Biochemist: An exposed beta-sheet face mixes greasy side chains with hydroxyls and charges, and a binder has to cover the former without stranding the latter away from water. That is the problem on the cell shape determination protein CcmA, from Bacillota.

The target sequence is MSVRTITEDTVIDNICYDDLIVTSGANVTLKGTLYGNVDVKDNSHFQLNGIMRGNLFVSGSATAEITGSIFADEILDSGRLTIYGLVTSKSGPYHANMRPGAYVNMILH

The starting minibinder, 76 residues long, is MSEEDRRFYERAKRVAERAQRILDEGGDEMAYALETLIEAAELVMKQLREGKLTVRSGESQARAAESALESLEEAA

Predicted complex (target, then binder):
């Protein structure tokens, strides 16, 4: 198990098995598939256009946008999380900006 | 289901079918990723069939599934 700290603008278009720390103002776009957690901090942006299985944490100075799909146990949003896509989660993306057409499948039961 | 929704449904279905064929051909080292991709594609199909996705969301979900499949096919 490894943690990948990303400090520069990056596009991930393959299968990624790392936990990601997106920091230093980096803009990261995930087009492929991620098996790991994502921690978005320090004025960074995480763009999910692909598929993710893992937890998402968005810090107060960070942003994230979900057009693809997340299968998570937990999504913690202290920043600005915008959802256009599909989220399956045991705990909701509270405080998220739900855009018209977004779908959140809250499996809290 | 609208004609656009049907097109997105069929795109997701093709992803699931292609991923399943790769899985059936003995892709043990990629099995977890293929199974996850199939689950995602089937969820998109279900949500479109039930009318729970908009056109924009349906398109983005079909594209996400296709992108993930292409990544898996390139890794193979």
């Amino acid at each position: 198990m490894s943690v990948r700290t990303i400090t520069e603008d990056t596009v991930i278009d393959n299968i990624c098995y790392d936990d990601l720390i997106v920091t230093s103002g980096a803009n990261v776009t995930l087009k492929g598939t991620l098996y790991g957690n994502v921690d978005v901090k320090d004025n960074s942006h995480f763009q999910l256009n692909g598929i993710m299985r893992g937890n998402l944490f968005v810090s107060g100075s960070a942003t994230a946008e979900i057009t693809g799909s997340i299968f998570a146990d937990e999504i913690l949003d202290s920043g600005r999380l915008t959802i256009y896509g599909l989220v399956t989660s045991k705990s909701g993306p509270y405080h998220a900006n739900m855009r018209p057409g977004a779908y959140v499948n809250m499996i809290l039961h | 289901m609208s004609e656009e929704d049907r097109r997105f449904y069929e795109r997701a279905k093709r992803v699931a079918e292609r991923a399943q064929r790769i899985l059936d051909e003995g892709g043990d080292e990629m099995a977890y990723a293929l199974e996850t991709l199939i689950e995602a594609a089937e969820l998109v199909m279900k949500q479109l069939r039930e009318g729970k996705l908009t056109v924009r969301s349906g398109e983005s979900q079909a594209r996400a599934a296709e992108s993930a499949l292409e990544s898996l096919e390139e890794a193979a």

How should I read the results?

Structural biologist: Every structure and outcome reflects a computed picture of the interface, with no laboratory measurement behind it. Each swap is made on the best design so far, the incumbent, and judged against it.

Biochemist: The first trial is L72A, in helix 3. What does the leucine touch?

Structural biologist: The starting design has no reliable placement, so its contacts are unknown. The predicted effect is negative. Placement stays uncertain, leaving no structural explanation.

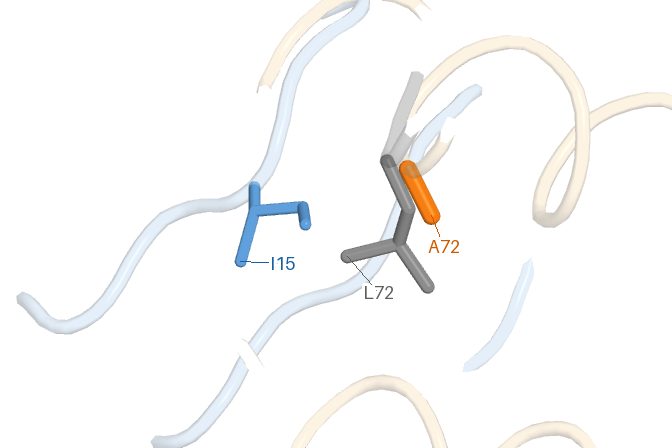
L72A near target Ile15, with the old side chain gray, the new one orange and the target residue blue. Only one of the repeated predictions is pictured each time, with dashes for its possible hydrogen bonds; the text goes by what most predictions agree on, which may be fewer bonds.

Biochemist: And Q61E, in the same helix, with its contacts equally unknown?

Structural biologist: The modelled interface deteriorates. An amide becomes an acid, but without a trustworthy pose I cannot say what that charge meets.

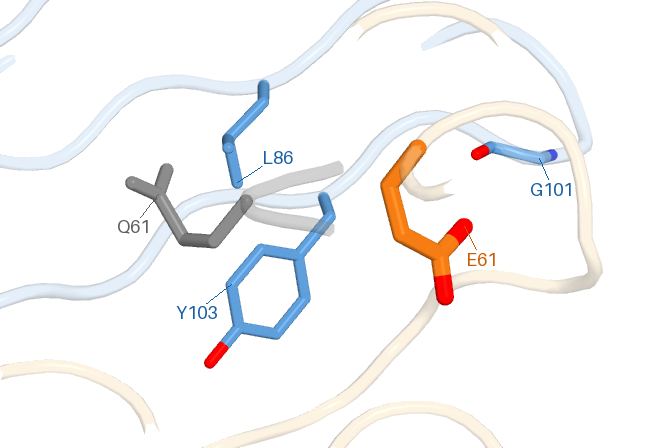
Q61E near target Leu86, Gly101 and Tyr103, with the old binder laid onto the new pose.

Biochemist: What about Q47V, in helix 2 of this unplaced binder?

Structural biologist: The predicted effect is positive, making this the incumbent. The binder now settles, with its Val47 against target Tyr103. A compact hydrocarbon probably suits that ring better than a flexible amide.

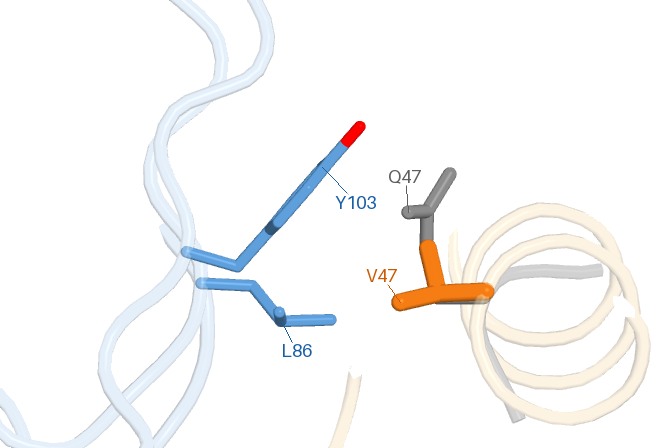
Q47V beside target Leu86 and Tyr103.

Biochemist: Binder Gln61 now hydrogen-bonds to the backbone of target Thr67 and Gly68, and rests on Gly68 and Leu86. What does Q61I do?

Structural biologist: The modelled interface deteriorates, and the pose becomes uncertain again. Isoleucine's side chain cannot form those bonds, which may be holding this design in place.

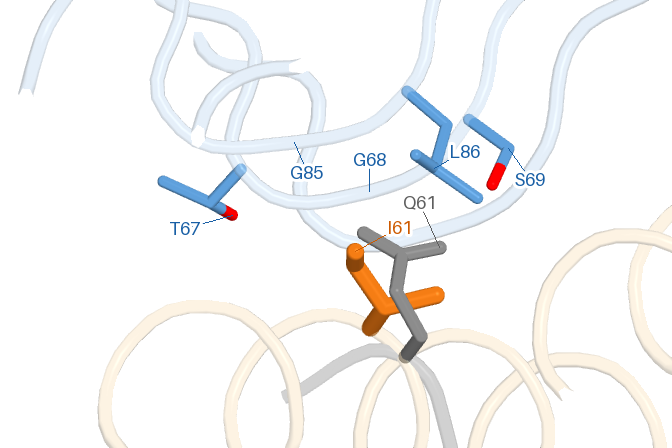
Q61I among target Thr67, Gly68, Ser69 and Leu86.

Biochemist: Val44, in helix 2, grazes target Leu86. How does V44L fare?

Structural biologist: The predicted effect is neutral, so valine stays. Leucine also just grazes Leu86, apparently adding little useful surface.

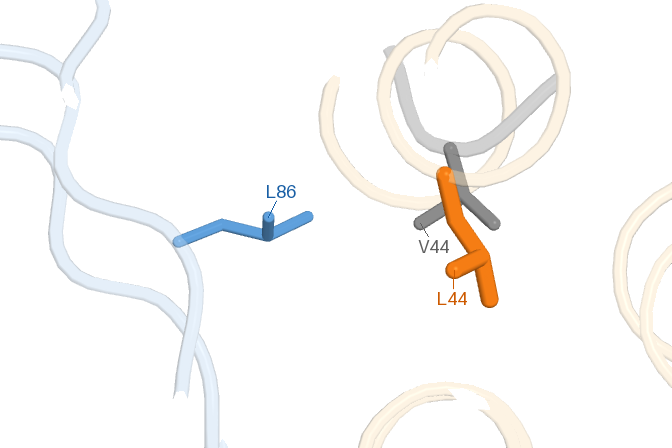
V44L near target Leu86.

Biochemist: Ala33, also in helix 2, lies against target Tyr35 and hydrogen-bonds to it through its own backbone. What comes of A33E?

Structural biologist: The modelled interface improves greatly, and the swap is kept. Glutamate lies against target Tyr17 and Tyr35 and hydrogen-bonds to Tyr17. Pairing a carboxylate with the tyrosine hydroxyl plausibly outweighs losing the backbone bond and binder Ser71's contact with target Asn14.

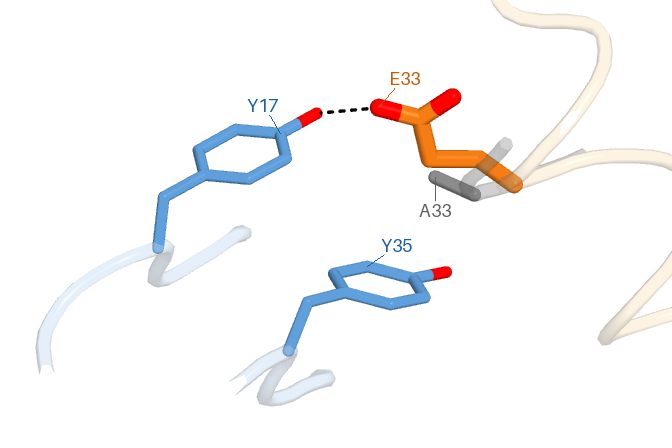
A33E beside target Tyr17 and Tyr35.

Biochemist: Binder Leu72 only brushes target Ile15. What happens with L72M?

Structural biologist: Its predicted effect is negative. Methionine skims target Ile15 and Tyr35, perhaps adding flexibility without gaining a firm seat.

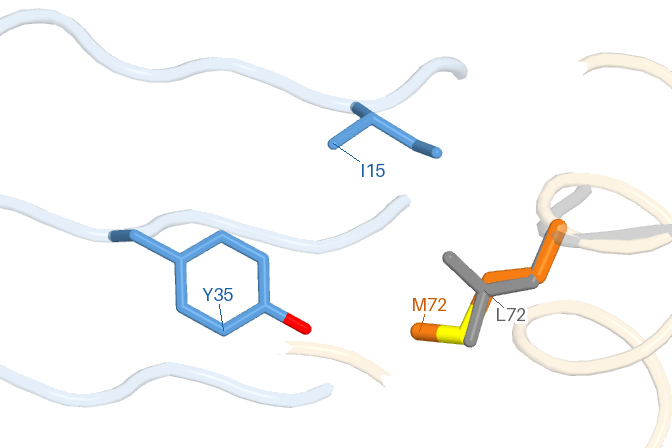
L72M near target Ile15 and Tyr35.

Biochemist: E33Y replaces the glutamate that touches both target tyrosines and bonds to Tyr17. The result?

Structural biologist: A strongly negative predicted effect. The new ring still meets both, but the hydrogen bond disappears, as does binder Val47's contact with target Leu86. Aromatic packing seems a poor substitute for the carboxylate.

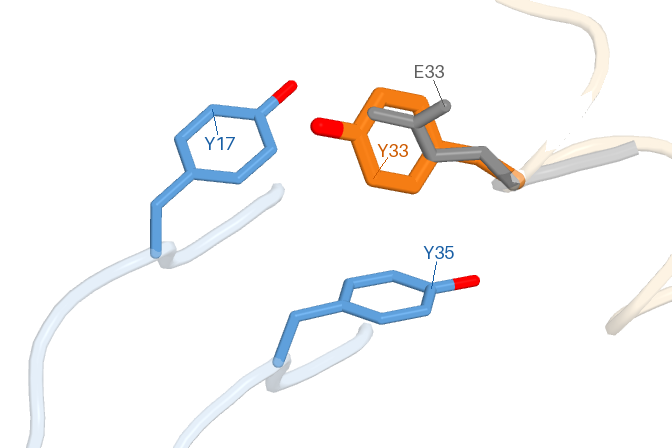
E33Y beside target Tyr17 and Tyr35.

Biochemist: Met30, in a binder loop, lightly touches target Ile15 and Tyr17. And M30Y?

Structural biologist: The modelled interface deteriorates. Tyrosine brushes only Tyr17, although binder Ala64 gains contact with target Gly50. These small shifts offer no clear explanation.

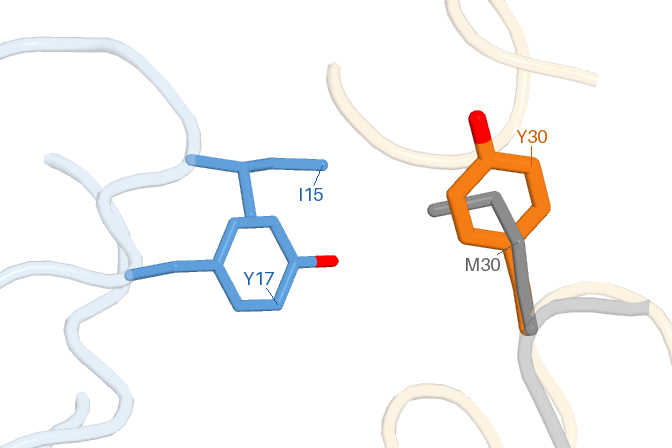
M30Y near target Ile15 and Tyr17.

Biochemist: K52F changes a binder loop lysine that leans on target Tyr103. What follows?

Structural biologist: The modelled interface deteriorates sharply. Phenylalanine still meets Tyr103, but binder Thr54 comes off target Pro100, so the rigid ring may displace the loop.

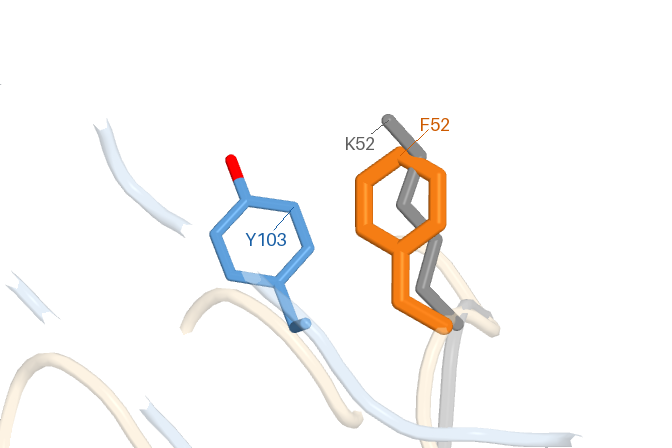
K52F beside target Tyr103.

Biochemist: In the incumbent, that Thr54 sits against target Pro100 and Gly101. What of T54Q?

Structural biologist: Here the predicted effect is negative. Glutamine keeps the same partners, so the contacts do not reveal why.

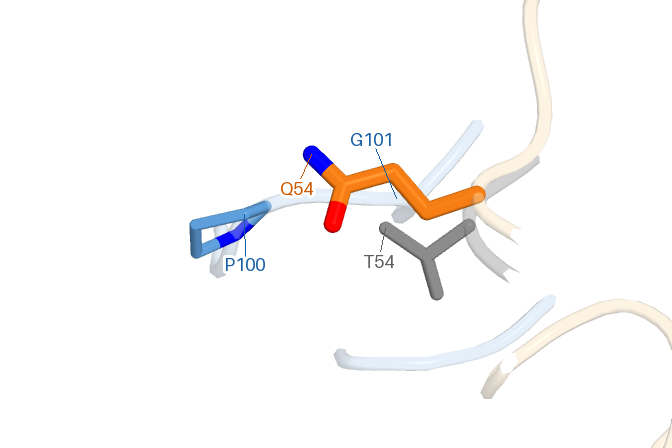
T54Q beside target Pro100 and Gly101.

Biochemist: Ala75, near the end of helix 3, scarcely reaches target Ile15. How does A75I turn out?

Structural biologist: The modelled interface deteriorates, even though isoleucine now packs against Ile15. The cause is unclear, but extra contact alone does not guarantee a gain.

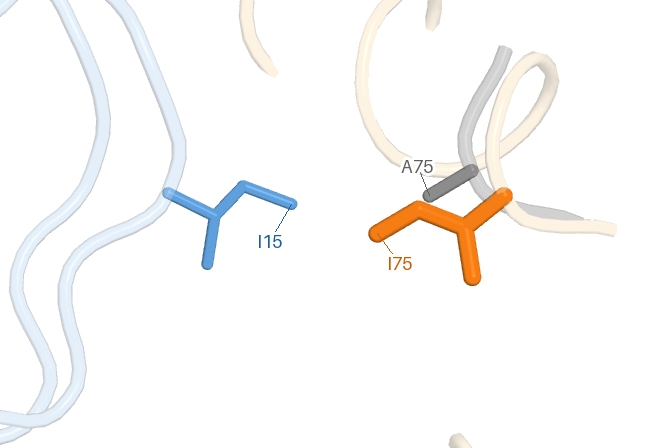
A75I near target Ile15.

Biochemist: Binder Gln61 retains its backbone partners and packing, and by now also hydrogen-bonds to target Ser69. What does Q61A give?

Structural biologist: The predicted effect is strongly negative. Alanine keeps only target Leu86. Binder Leu53, Ser60 and Ala64 pick up target Leu86, Thr67 and Gly50 respectively, but apparently cannot make up for losing both bulk and hydrogen bonds.

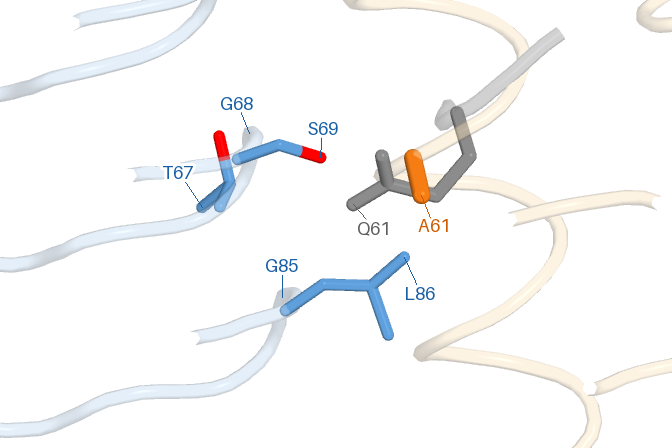
Q61A among target Thr67, Gly68, Ser69 and Leu86.

Biochemist: Back to binder Glu33, bonded to target Tyr17 and lying against it and Tyr35. What about E33I?

Structural biologist: The modelled interface deteriorates markedly. Isoleucine touches both rings and restores the backbone bond to Tyr35, while binder Thr36 and Ala64 gain target Phe71 and Gly50. However, the Tyr17 bond and binder Val47's contact with target Leu86 go, as with tyrosine, and those losses probably matter more.

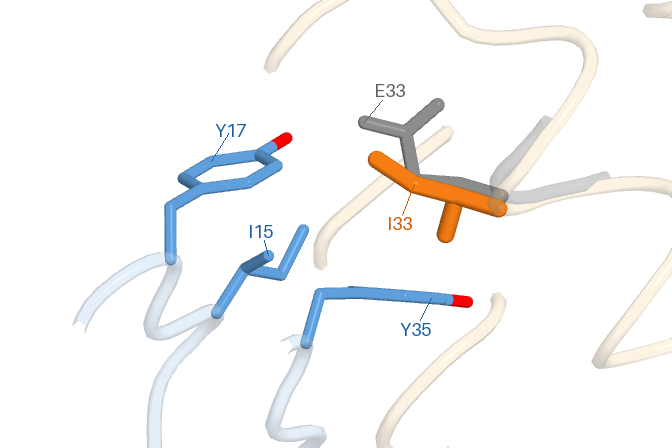
E33I near target Ile15, Tyr17 and Tyr35.

Biochemist: And E33K, reversing the charge beside those same tyrosines?

Structural biologist: The predicted effect is strongly negative, and the binder can no longer be placed reliably. Lysine's ammonium cannot accept a hydrogen bond, so length and polarity alone seem insufficient here.

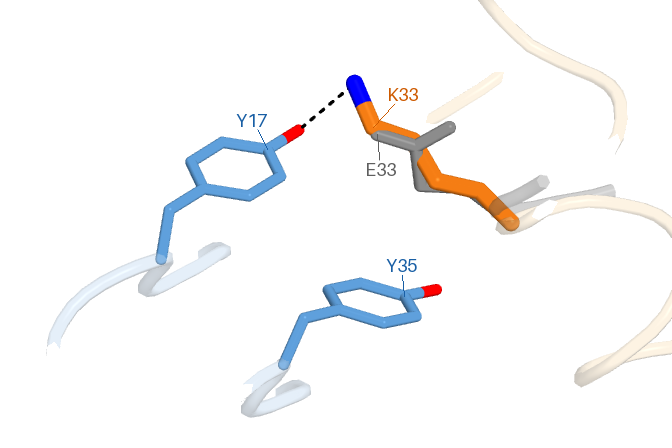
E33K near target Tyr17 and Tyr35.

Biochemist: Binder Val47 rests against target Leu86 and Tyr103. What does V47I change?

Structural biologist: The modelled interface deteriorates. Both contacts persist, but binder Gln61 loses its bond to target Ser69. The extra carbon may nudge the binder out of position.

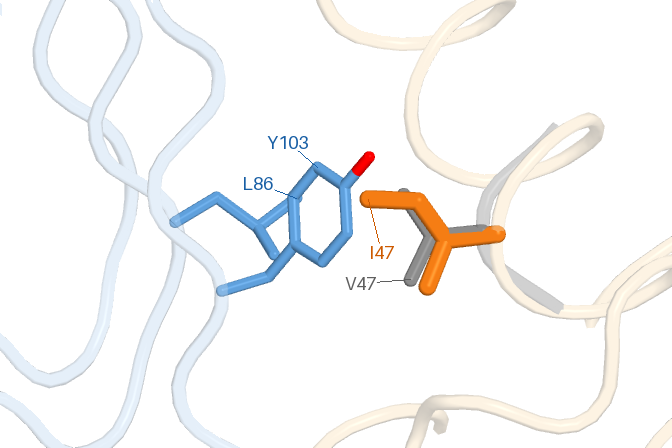
V47I beside target Leu86 and Tyr103.

Biochemist: Glu50, in helix 2, just skims target Tyr103. How about E50F?

Structural biologist: That swap has a negative predicted effect. Phenylalanine finds no lasting partner on the target, and binder Val47 loses target Leu86. The swap probably trades a well-solvated charge for exposed hydrocarbon.

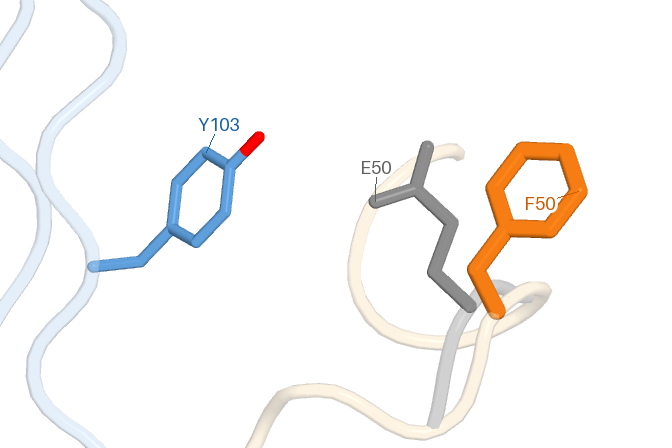
E50F near target Tyr103.

Biochemist: Binder Gln61 still bonds to target Ser69 and the backbone of Thr67 and Gly68, and touches Gly68 and Leu86. What does Q61I do on this incumbent?

Structural biologist: The modelled interface improves, and the swap is carried forward. Isoleucine nestles against target Ile51, Gly68, Ser69 and Leu86. Binder Arg56 gains a salt bridge to target Glu65, binder Leu53 reaches Leu86, and binder Glu33 adds a backbone bond to target Tyr35. Meanwhile, binder Lys52 and Thr54 leave target Tyr103 and Pro100.

Only A33E separates this from the earlier Q61I trial. I infer that once Glu33 steadies the pose, the binder can afford to trade glutamine's hydrogen bonds for broader hydrophobic packing.

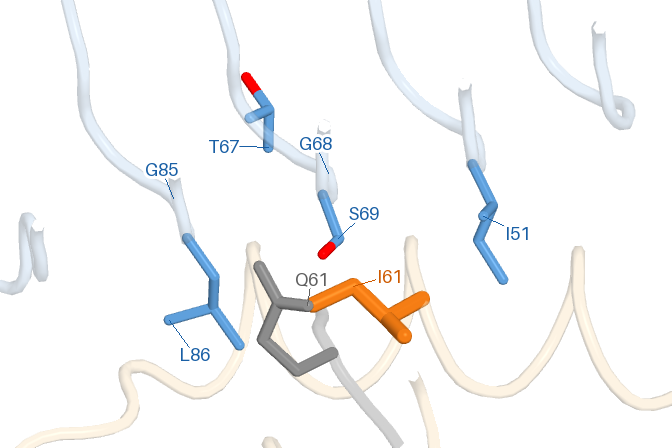
Q61I among target Ile51, Thr67, Gly68, Ser69 and Leu86.

Biochemist: Arg14, in helix 1, has no consistent target contact. What happens with R14S?

Structural biologist: The modelled interface is essentially unchanged in quality, and the incumbent stands. Serine is also out of reach, which probably explains it, although binder Glu33's backbone bond to target Tyr35 drops out.

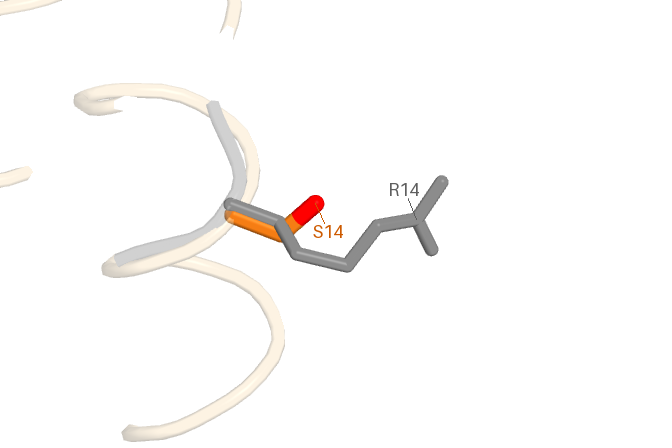
R14S, with no target residue close enough to be drawn.

Biochemist: Which design comes out best overall?

Structural biologist: The one carrying A33E/Q47V/Q61I. Its modelled interface improves greatly on the start and is predicted with confidence.

Its sequence is MSEEDRRFYERAKRVAERAQRILDEGGDEMAYELETLIEAAELVMKVLREGKLTVRSGESIARAAESALESLEEAA

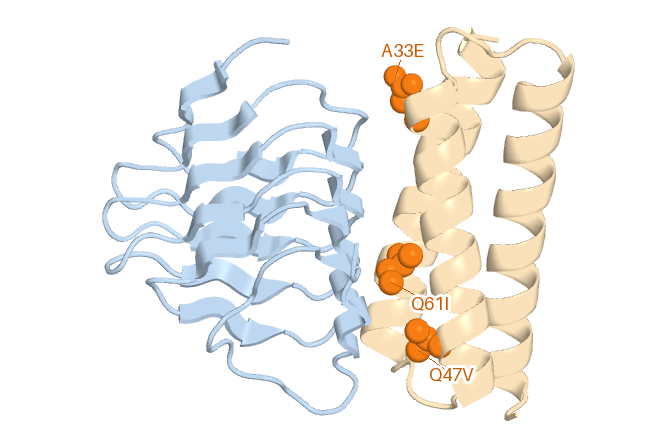
The final complex, with the target pale blue, the binder pale orange and side chains that differ from the start as orange spheres.

Biochemist: So what does this target want from a binder?

Structural biologist: The predictions favor a hydrophobic centre with polar partners around it, supplied mainly by helices 2 and 3. Binder Ala40, Leu43, Val47, Leu53, Ile61 and Ala64 together cover target Ile51, Phe71, Leu86 and Tyr103, while binder Ala68, Ser71 and Leu72 cover target Ile15. Around them, binder Thr36 and Glu39 engage target Arg53, binder Arg56 pairs with target Glu65, and binder Ser57 bonds to the target backbone. Most of those roles rest on the modelled structure alone.

The swaps point to glutamate at binder position 33 to bond with target Tyr17, a compact valine at 47, and isoleucine at 61 once that glutamate is present. The predictions disfavor tyrosine, isoleucine or lysine at 33, alanine at 61, isoleucine at 47 or 75, and new aromatic rings at 30, 50 or 52. They also favor leaving binder Thr54 and Leu72 as they are.